The target is an archaeal Roadblock/LAMTOR2 domain-containing protein. The site is an exposed β-strand edge and the helix beside it, with hydrophobic side chains lining the seam between them.

Target sequence: MYFQGVDMLQRLLATFGRIDGVQAAAVVDVDMNEIATFLTPELKGLQISHGLSDSLRETGRAASQASLGELQQFWVESESGNLILAPLSGGFTLFVSSQGTSNIGRLRHEVQARTSVIEDLLR

The starting design, a 74-residue minibinder: MEKFRRYGESPGEEKLAEAAERAARALLEEDPDVRKIGFEVKNDDDDDIPEAVVVFVRDDDTLDVELFIRKRRR

Folding the sequences together gives this model.
């Protein structure tokens, strides 16, 4: 096994930190192993459950079976913070979280803008 | 759900809404501070218009659910 772009991926994830309010950005595999992770100093770690990941895969499968397309993003707005999950090719998932006061519309746009580059680095 | 706005009634669209609702309810049990949950589904055409968006909005003790499906002429 040789270098697979993990260092470059971590640097790309760190660019989310330049977006106001972002607290974490991570890429995980199908088993929820963290491939690369960026955390701001005030964040206590990632908390992504296997149950949520399974439910998102089920939702994506239903959309595909209905010929509606592929699940592009799942997002949550809460008092305690915002969360975006973007399924990636190869079974990976991009996770980005931010403060509840952050602009989620902008963050969703920034996630979409980086999706293909992240997928390229995971090959 | 009685508060769903439905633009299609195919079995596949119903399954999408049901799967999305299960995911939303699981999250709501973990985080009572959630106000809004969204799912965006898009096919690979050239426009960036989503093919379907499912939105769940918390209103007191209830969860309002809206499913929007883009209608395309064939």
């Amino acid at each position: 096994m040789y270098f697979q772009g993990v260092d470059m991926l971590q640097r790309l994830l760190a660019t989310f930190g330049r977006i106001d309010g972002v607290q974490a950005a991570a890429v995980v595999d199908v088993d929820m192993n963290e491939i690369a992770t960026f955390l701001t100093p005030e964040l206590k770690g990632l908390q992504i459950s296997h149950g949520l990941s399974d439910s998102l895969r089920e939702t994506g499968r239903a959309a595909s079976q209905a010929s509606l397309g592929e699940l592009q993003q799942f997002w949550v707005e809460s008092e305690s913070g915002n969360l975006i999950l973007a399924p990636l090719s190869g079974g990976f998932t991009l996770f980005v979280s931010s403060q509840g006061t952050s602009n989620i519309g902008r963050l969703r746009h920034e996630v979409q803008a980086r999706t293909s580059v992240i997928e390229d680095l995971l090959r | 759900m009685e508060k769903f706005r439905r633009y299609g009634e195919s079995p596949g669209e119903e399954k999408l809404a049901e799967a999305a609702e299960r995911a939303a309810r699981a999250l709501l049990e973990e985080d009572p501070d959630v106000r809004k949950i969204g799912f965006e589904v898009k096919n690979d055409d050239d426009d960036d218009i989503p093919e379907a968006v499912v939105v769940f909005v918390r209103d007191d003790d209830t969860l309002d659910v809206e499913l929007f499906i883009r209608k395309r002429r064939r």

All structures and outcomes here reflect computed predictions of the interface, and none was measured in a lab.

In the starting model, binder residues 35 to 42 formed a strand paired with the target's edge, while the binder's first helix lay against the target helix. Each step edited the parent sequence, meaning the best binder design up to then.

The first step changed Glu30 to Phe, at a helix position that only grazed target Ser49. The edit was predicted to be tolerated, with no gain. Phe30 hardly reached Ser49 either, so the ring apparently found nothing to bury itself against.

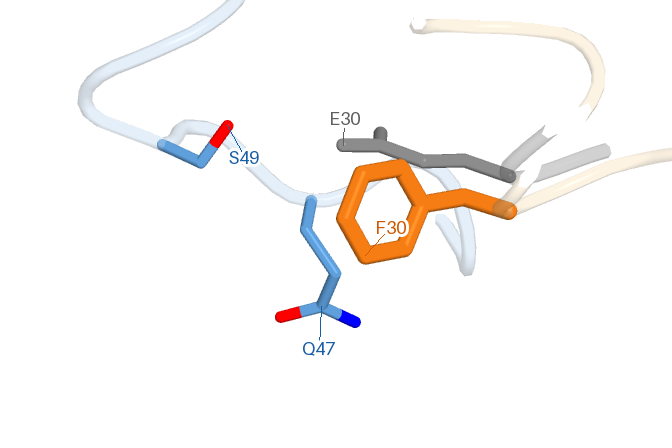
Glu30 to Phe near target Gln47 and Ser49, with the old side chain gray, the new one orange and target residues blue. Each close-up shows one of several predicted models, with close polar atoms joined by dashes; the text follows the consensus of the predictions, so the two can differ.

Step 2 combined Ala19 to Asn, Asp33 to Asn and Asn43 to Leu. On the target, Ala19 had touched Glu58 and Thr59, Asp33 had paired with the Glu79 backbone, and Asn43 had brushed Leu68 and Gly69. The design ranked about level. Asn19 moved to target Ala62, Asn33 added hydrogen bonds to target Ser78 and Ser80, and Leu43 rested on target Leu68. Packing lost elsewhere may have offset these additions.

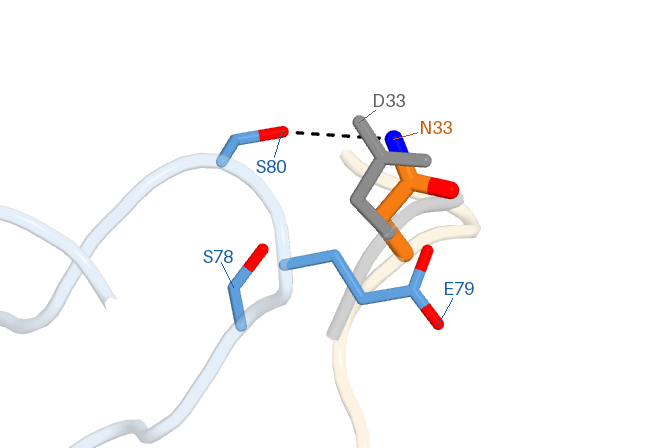
Asp33 to Asn beside target Ser78, Glu79 and Ser80.

Next came Val34 to Lys, at a loop residue lying against target Val76. It ranked worse. Lysine still reached Val76, along with target Ser78, but a charged side chain probably suits this hydrophobic spot poorly.

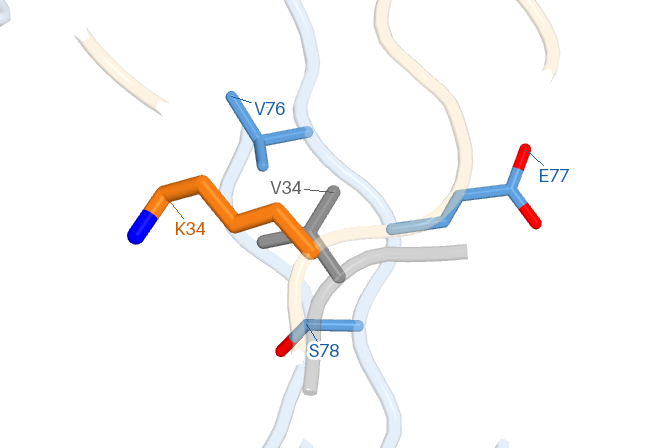
Val34 to Lys with target Val76, Glu77 and Ser78.

Step 4 made Ala20 to Lys, Arg35 to Gly and Glu40 to Gln. Ala20 had skimmed target Thr59, while the strand residues Arg35 and Glu40 formed salt bridges with target Glu79 and Arg108, respectively. The set was predicted to be severely damaging, and the binder could not be placed reliably. Glycine may have loosened the strand, or lysine crowded the helices, but the effects cannot be separated.

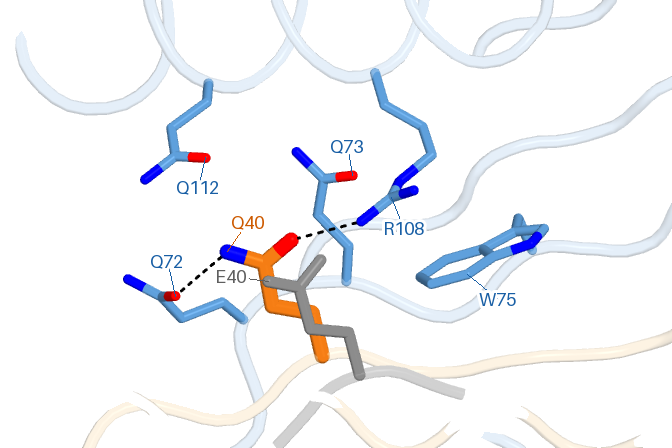
Glu40 to Gln near target Gln72, Trp75 and Arg108.

Step 5 tried Glu30 to Arg, Arg35 to Ile and Phe39 to Tyr. Glu30 was peripheral, Arg35 bridged to target Glu79, and Phe39 sat in the seam among target Leu56, Thr59, Leu71 and Phe74. This ranked lower. Arg30 merely grazed target Gly51, Ile35 kept the backbone pairing without the salt bridge, and Tyr39 lost Leu56. Burying a hydroxyl in the seam is one plausible cost.

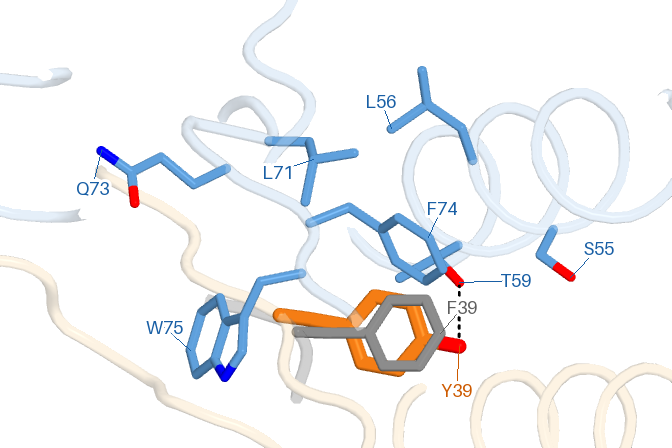
Phe39 to Tyr among target Leu56, Thr59, Leu71 and Phe74.

Ala20 to Val, Glu40 to Arg and Val41 to Ala followed. Ala20 had lain near target Thr59, Glu40 had bridged to target Arg108, and Val41 had touched target Ala63 and Leu68 through Leu71. The ranking hardly moved. Val20 stayed marginal, Ala41 kept only Leu68, and Arg40 put a like charge near Arg108. Its backbone bonds to target Gln72 and Gln73 survived, suggesting that they matter more than the salt bridge.

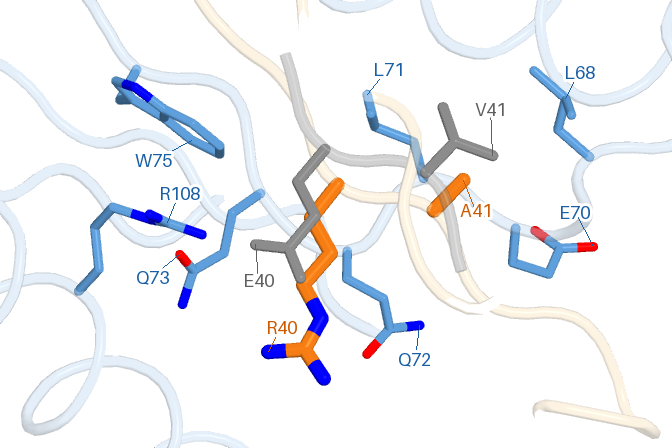
Glu40 to Arg and Val41 to Ala with target Leu68, Gln72 and Arg108.

Step 7, still on the starting design, was Ala26 to Arg, at a helix position with no consistent target contact. It ranked better and became the parent sequence. Arg26 reached across to the target helix, packing against Gly51 and Asp54, hydrogen bonding to Ser55 and forming a salt bridge with Glu58. A long, positive side chain likely suits this acidic face, which alanine was too short to reach.

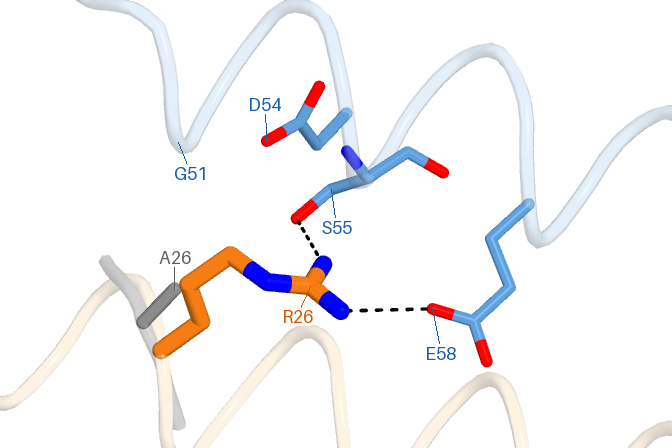
Ala26 to Arg opposite target Gly51, Asp54, Ser55 and Glu58.

Step 8 edited the strand with Lys36 to Arg, Gly38 to Ser and Lys42 to Arg, whose backbones paired with target Glu77, Trp75 and Glu70, respectively. The combination was predicted to be damaging. Both arginines reproduced the lysines' contacts, and Ser38 now pressed against Trp75. Crowding there is possible, though the contacts show no clear cause.

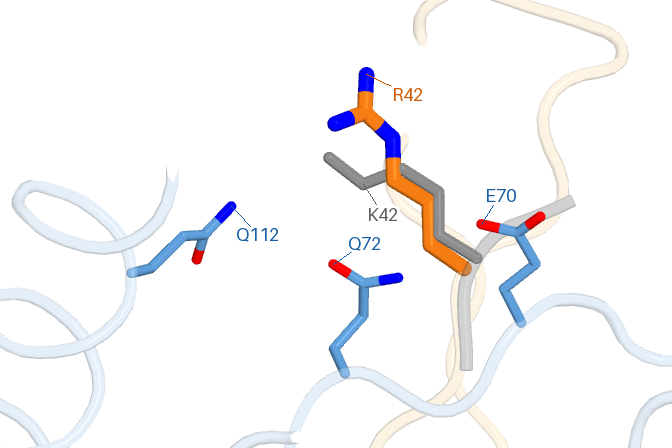
Lys42 to Arg near target Glu70 and Gln72.

Gly38 to Asp was then made alone, at the residue paired with target Trp75. It ranked far worse, with no dependable binding geometry. The neighboring indole ring probably leaves little room for a side chain, especially a charged one, which would also fit the serine result.

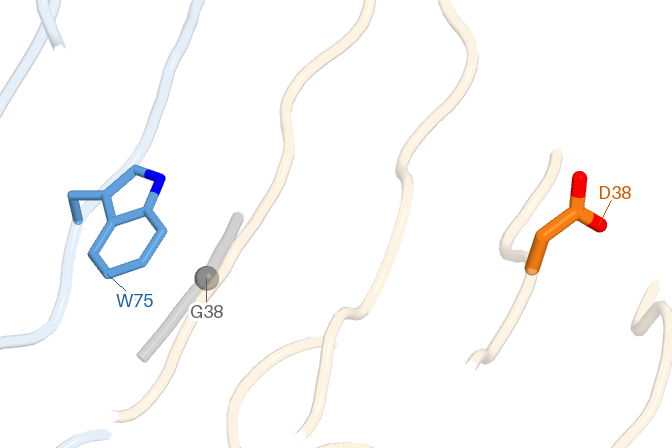
Gly38 to Asp beside target Trp75, with the variant laid onto the parent's pose.

Step 10 changed Glu13 to Pro, Leu16 to Ser and Arg22 to Val in the helix. Glu13 had brushed target Leu68, Leu16 had covered target Ala62, Ala63 and Leu68, and Arg22 had bridged to target Glu58. The design ranked lower. Pro13 and Val22 made no lasting contact, and Ser16 retained only Leu68. Lost hydrophobic cover, the missing salt bridge and a less stable helix could all contribute.

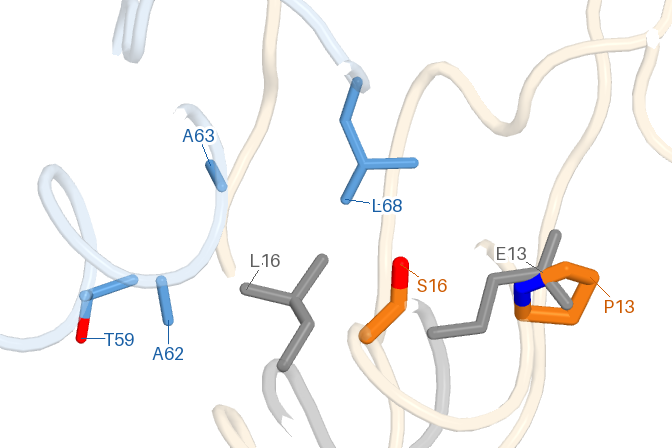
Leu16 to Ser and Glu13 to Pro near target Ala62, Ala63 and Leu68.

In step 11 the edits were Ala19 to Arg, Glu40 to Met and Lys42 to Tyr, replacing side chains that met target Glu58, Arg108 and Gln72, respectively. They were predicted to be highly damaging, and no trustworthy complex emerged. Arginine may be too bulky between the helices, but there were no contacts to confirm this.

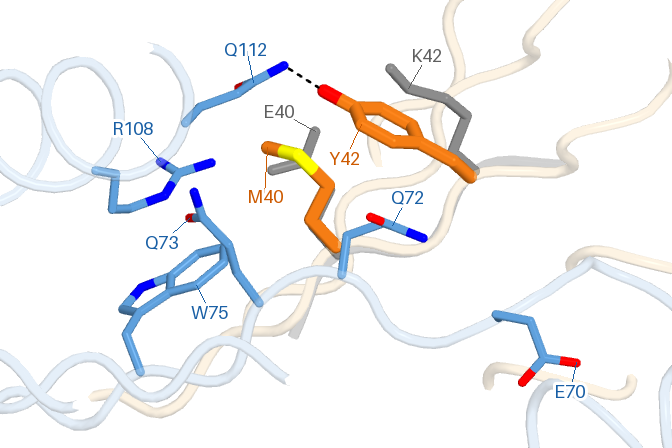
Glu40 to Met and Lys42 to Tyr with target Glu70, Gln72 and Arg108.

Step 12 made only Glu40 to Leu, again at the partner of target Arg108. This was predicted to be tolerated, and the parent sequence stayed. Leu40 kept the backbone bonds and leaned on target Gln72, further evidence that the salt bridge was dispensable here.

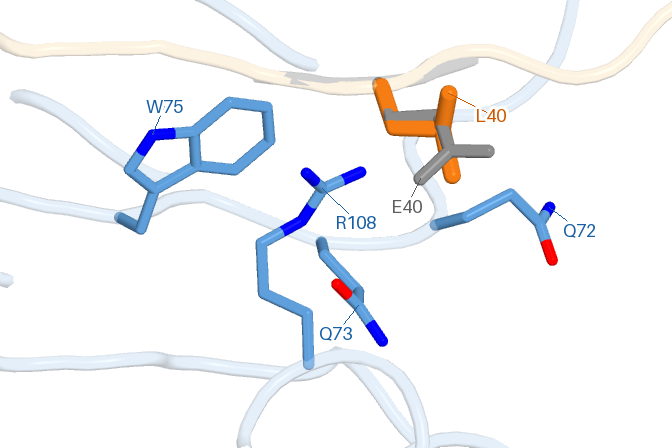
Glu40 to Leu with target Gln72, Gln73, Trp75 and Arg108.

Step 13 brought Ala19 to Thr, Asp33 to Lys and Val34 to Ile. Ala19 had touched target Glu58, Asp33 had sat near the like charge of target Glu79, and Val34 had rested on target Val76. The trio ranked higher and was carried forward. Thr19 spread across target Glu58, Thr59 and Ala62, Lys33 kept the backbone bonds without the charge conflict, and Ile34 stayed on Val76. Fuller packing and reduced repulsion are both plausible, though no edit can be credited alone.

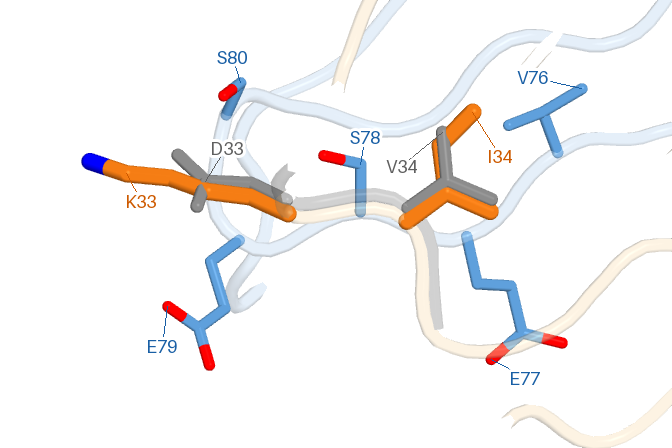
Asp33 to Lys and Val34 to Ile along target Val76 through Ser80.

Step 14 joined Gly38 to Asp with Lys42 to Arg and Asp44 to Arg. The first two positions paired with target Trp75 and Glu70, while loop residue Asp44 had no regular partner. The result ranked far lower. Asp38 lay against Trp75, Arg42 matched lysine's contacts and Arg44 reached Glu70, but binder Ile37 lost target Val76. Given its effect alone, Asp38 was the likely cause.

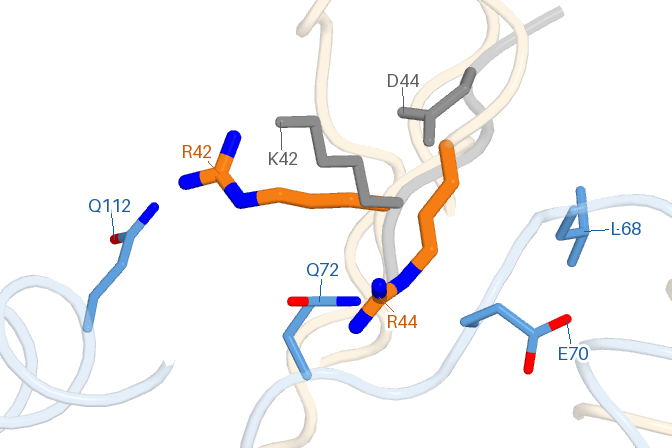
Lys42 to Arg and Asp44 to Arg near target Leu68, Glu70 and Gln72.

Step 15 made Lys36 to Arg, Phe39 to Val and Val41 to Ile. Lys36 had bridged to target Glu77, Phe39 had contacted target Thr59, Leu71 and Phe74, and Val41 had touched target Gly69 and Glu70. This ranked better, giving a new parent sequence. Arg36 and Val39 kept those partners and Ile41 added target Ala63, although binder Arg22 lost its salt bridge. β-branched residues favor strands and may fit the seam well, but the gain belongs to the set.

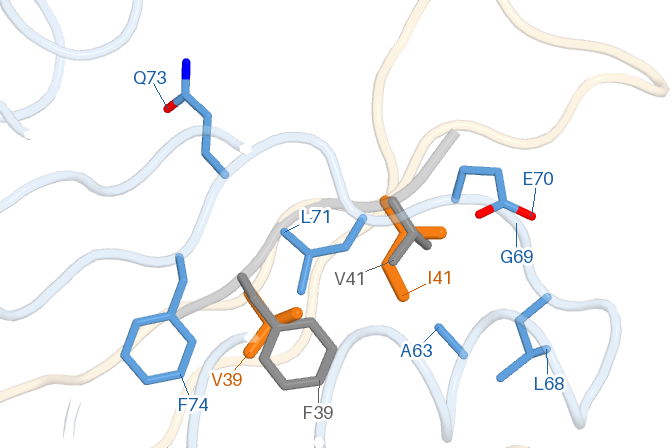
Val41 to Ile and Phe39 to Val with target Ala63, Leu71 and Phe74.

Gly12 to Asn, Leu16 to Phe and Glu40 to Leu came next. Gly12 had skimmed target Ala66 and Leu68, Leu16 had lain on target Thr59, Ala63 and Leu68, and Glu40 had bridged to target Arg108. Together they were predicted to be strongly damaging. Asn12 packed against Ala66, Phe16 added target Ala62, and Leu40 lay on target Gln72 and Gln73 without the salt bridge. Binder Asp31 lost its hydrogen bond to target Ser80, so extra bulk may have shifted the binder.

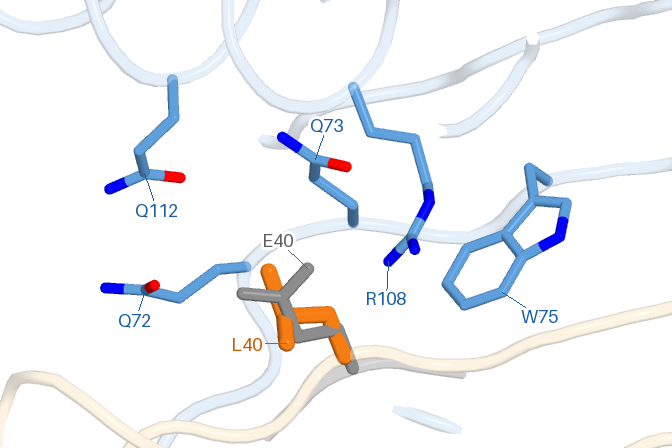
Glu40 to Leu near target Gln72, Gln73 and Arg108.

Step 17 paired Leu16 to Phe and Glu40 to Leu, from those same contacts, with Lys42 to Arg, whose side chain had touched target Gln72. It ranked worse than the parent sequence. Phe16 covered target Ala62, Ala63 and Leu68, Leu40 and Arg42 both met Gln72, and the bond from binder Asp31 vanished again. Since Leu40 was tolerated on an earlier parent, Phe16 is the likelier shared problem, though it was never tested alone.

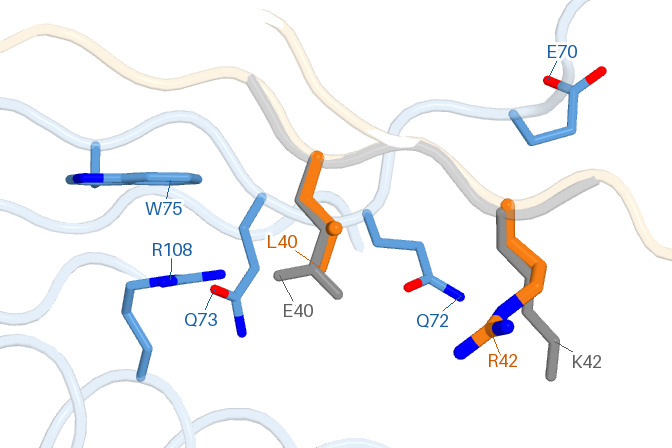
Glu40 to Leu and Lys42 to Arg with target Glu70, Gln72 and Arg108.

Step 18 changed Leu27 to Gln, Lys33 to Leu and Ile37 to Lys. Leu27 had touched target Gly51, Leu52 and Phe74, Lys33 had bonded to target Ser78 and Glu79, and Ile37 had covered target Phe74 and Val76. It ranked far worse, and the binder's position became uncertain. Placing polar and charged groups in the hydrophobic seam is the most natural explanation.

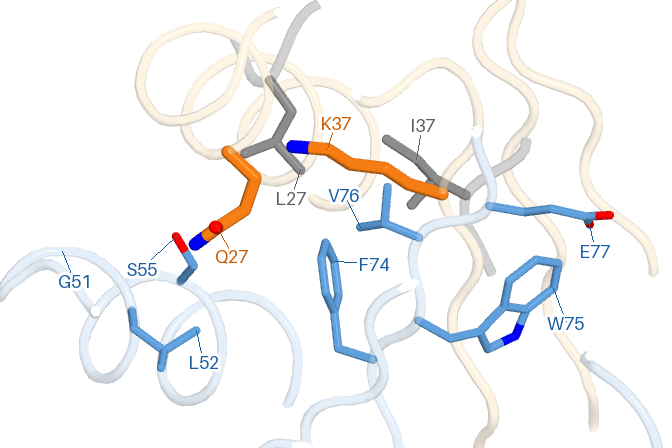
Leu27 to Gln and Ile37 to Lys near target Leu52, Phe74 and Val76.

The best design was the one from step 15, which ranked far better than the start and had a confidently predicted interface. It carried Ala19 to Thr, Ala26 to Arg, Asp33 to Lys, Val34 to Ile, Lys36 to Arg, Phe39 to Val and Val41 to Ile.

Final sequence: MEKFRRYGESPGEEKLAETAERAARRLLEEDPKIRRIGVEIKNDDDDDIPEAVVVFVRDDDTLDVELFIRKRRR

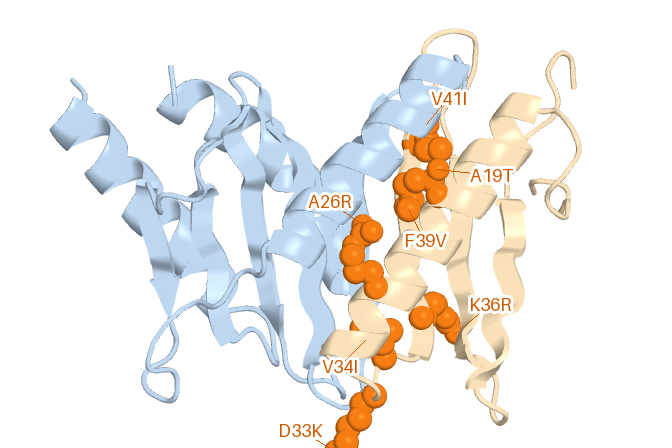
The whole final complex, with the target pale blue, the binder pale orange and side chains that differ from the start as orange spheres.

For this target, the predictions favor a binder strand whose backbone pairs along target Glu70 to Glu79, with glycine at binder position 38 opposite target Trp75. They favor aliphatic side chains at binder positions 27, 34, 37, 39 and 41, covering the seam around target Leu71, Phe74 and Val76. On the binder helix, the preferred pattern is leucine at 16, a modest residue such as threonine at 19, and arginine at 26 reaching target Glu58, the one gain traced to a single edit. Positive residues at binder positions 33 and 36 fit beside target Glu79 and Glu77, while positions 30 and 40 appear more permissive.

The predictions argue most directly against aspartate at binder position 38 and lysine at 34. Less certainly, because the edits came in groups, they also disfavor polar groups in the seam, bulky residues at 16 or 19, and trimming away the helix's contacts with the target.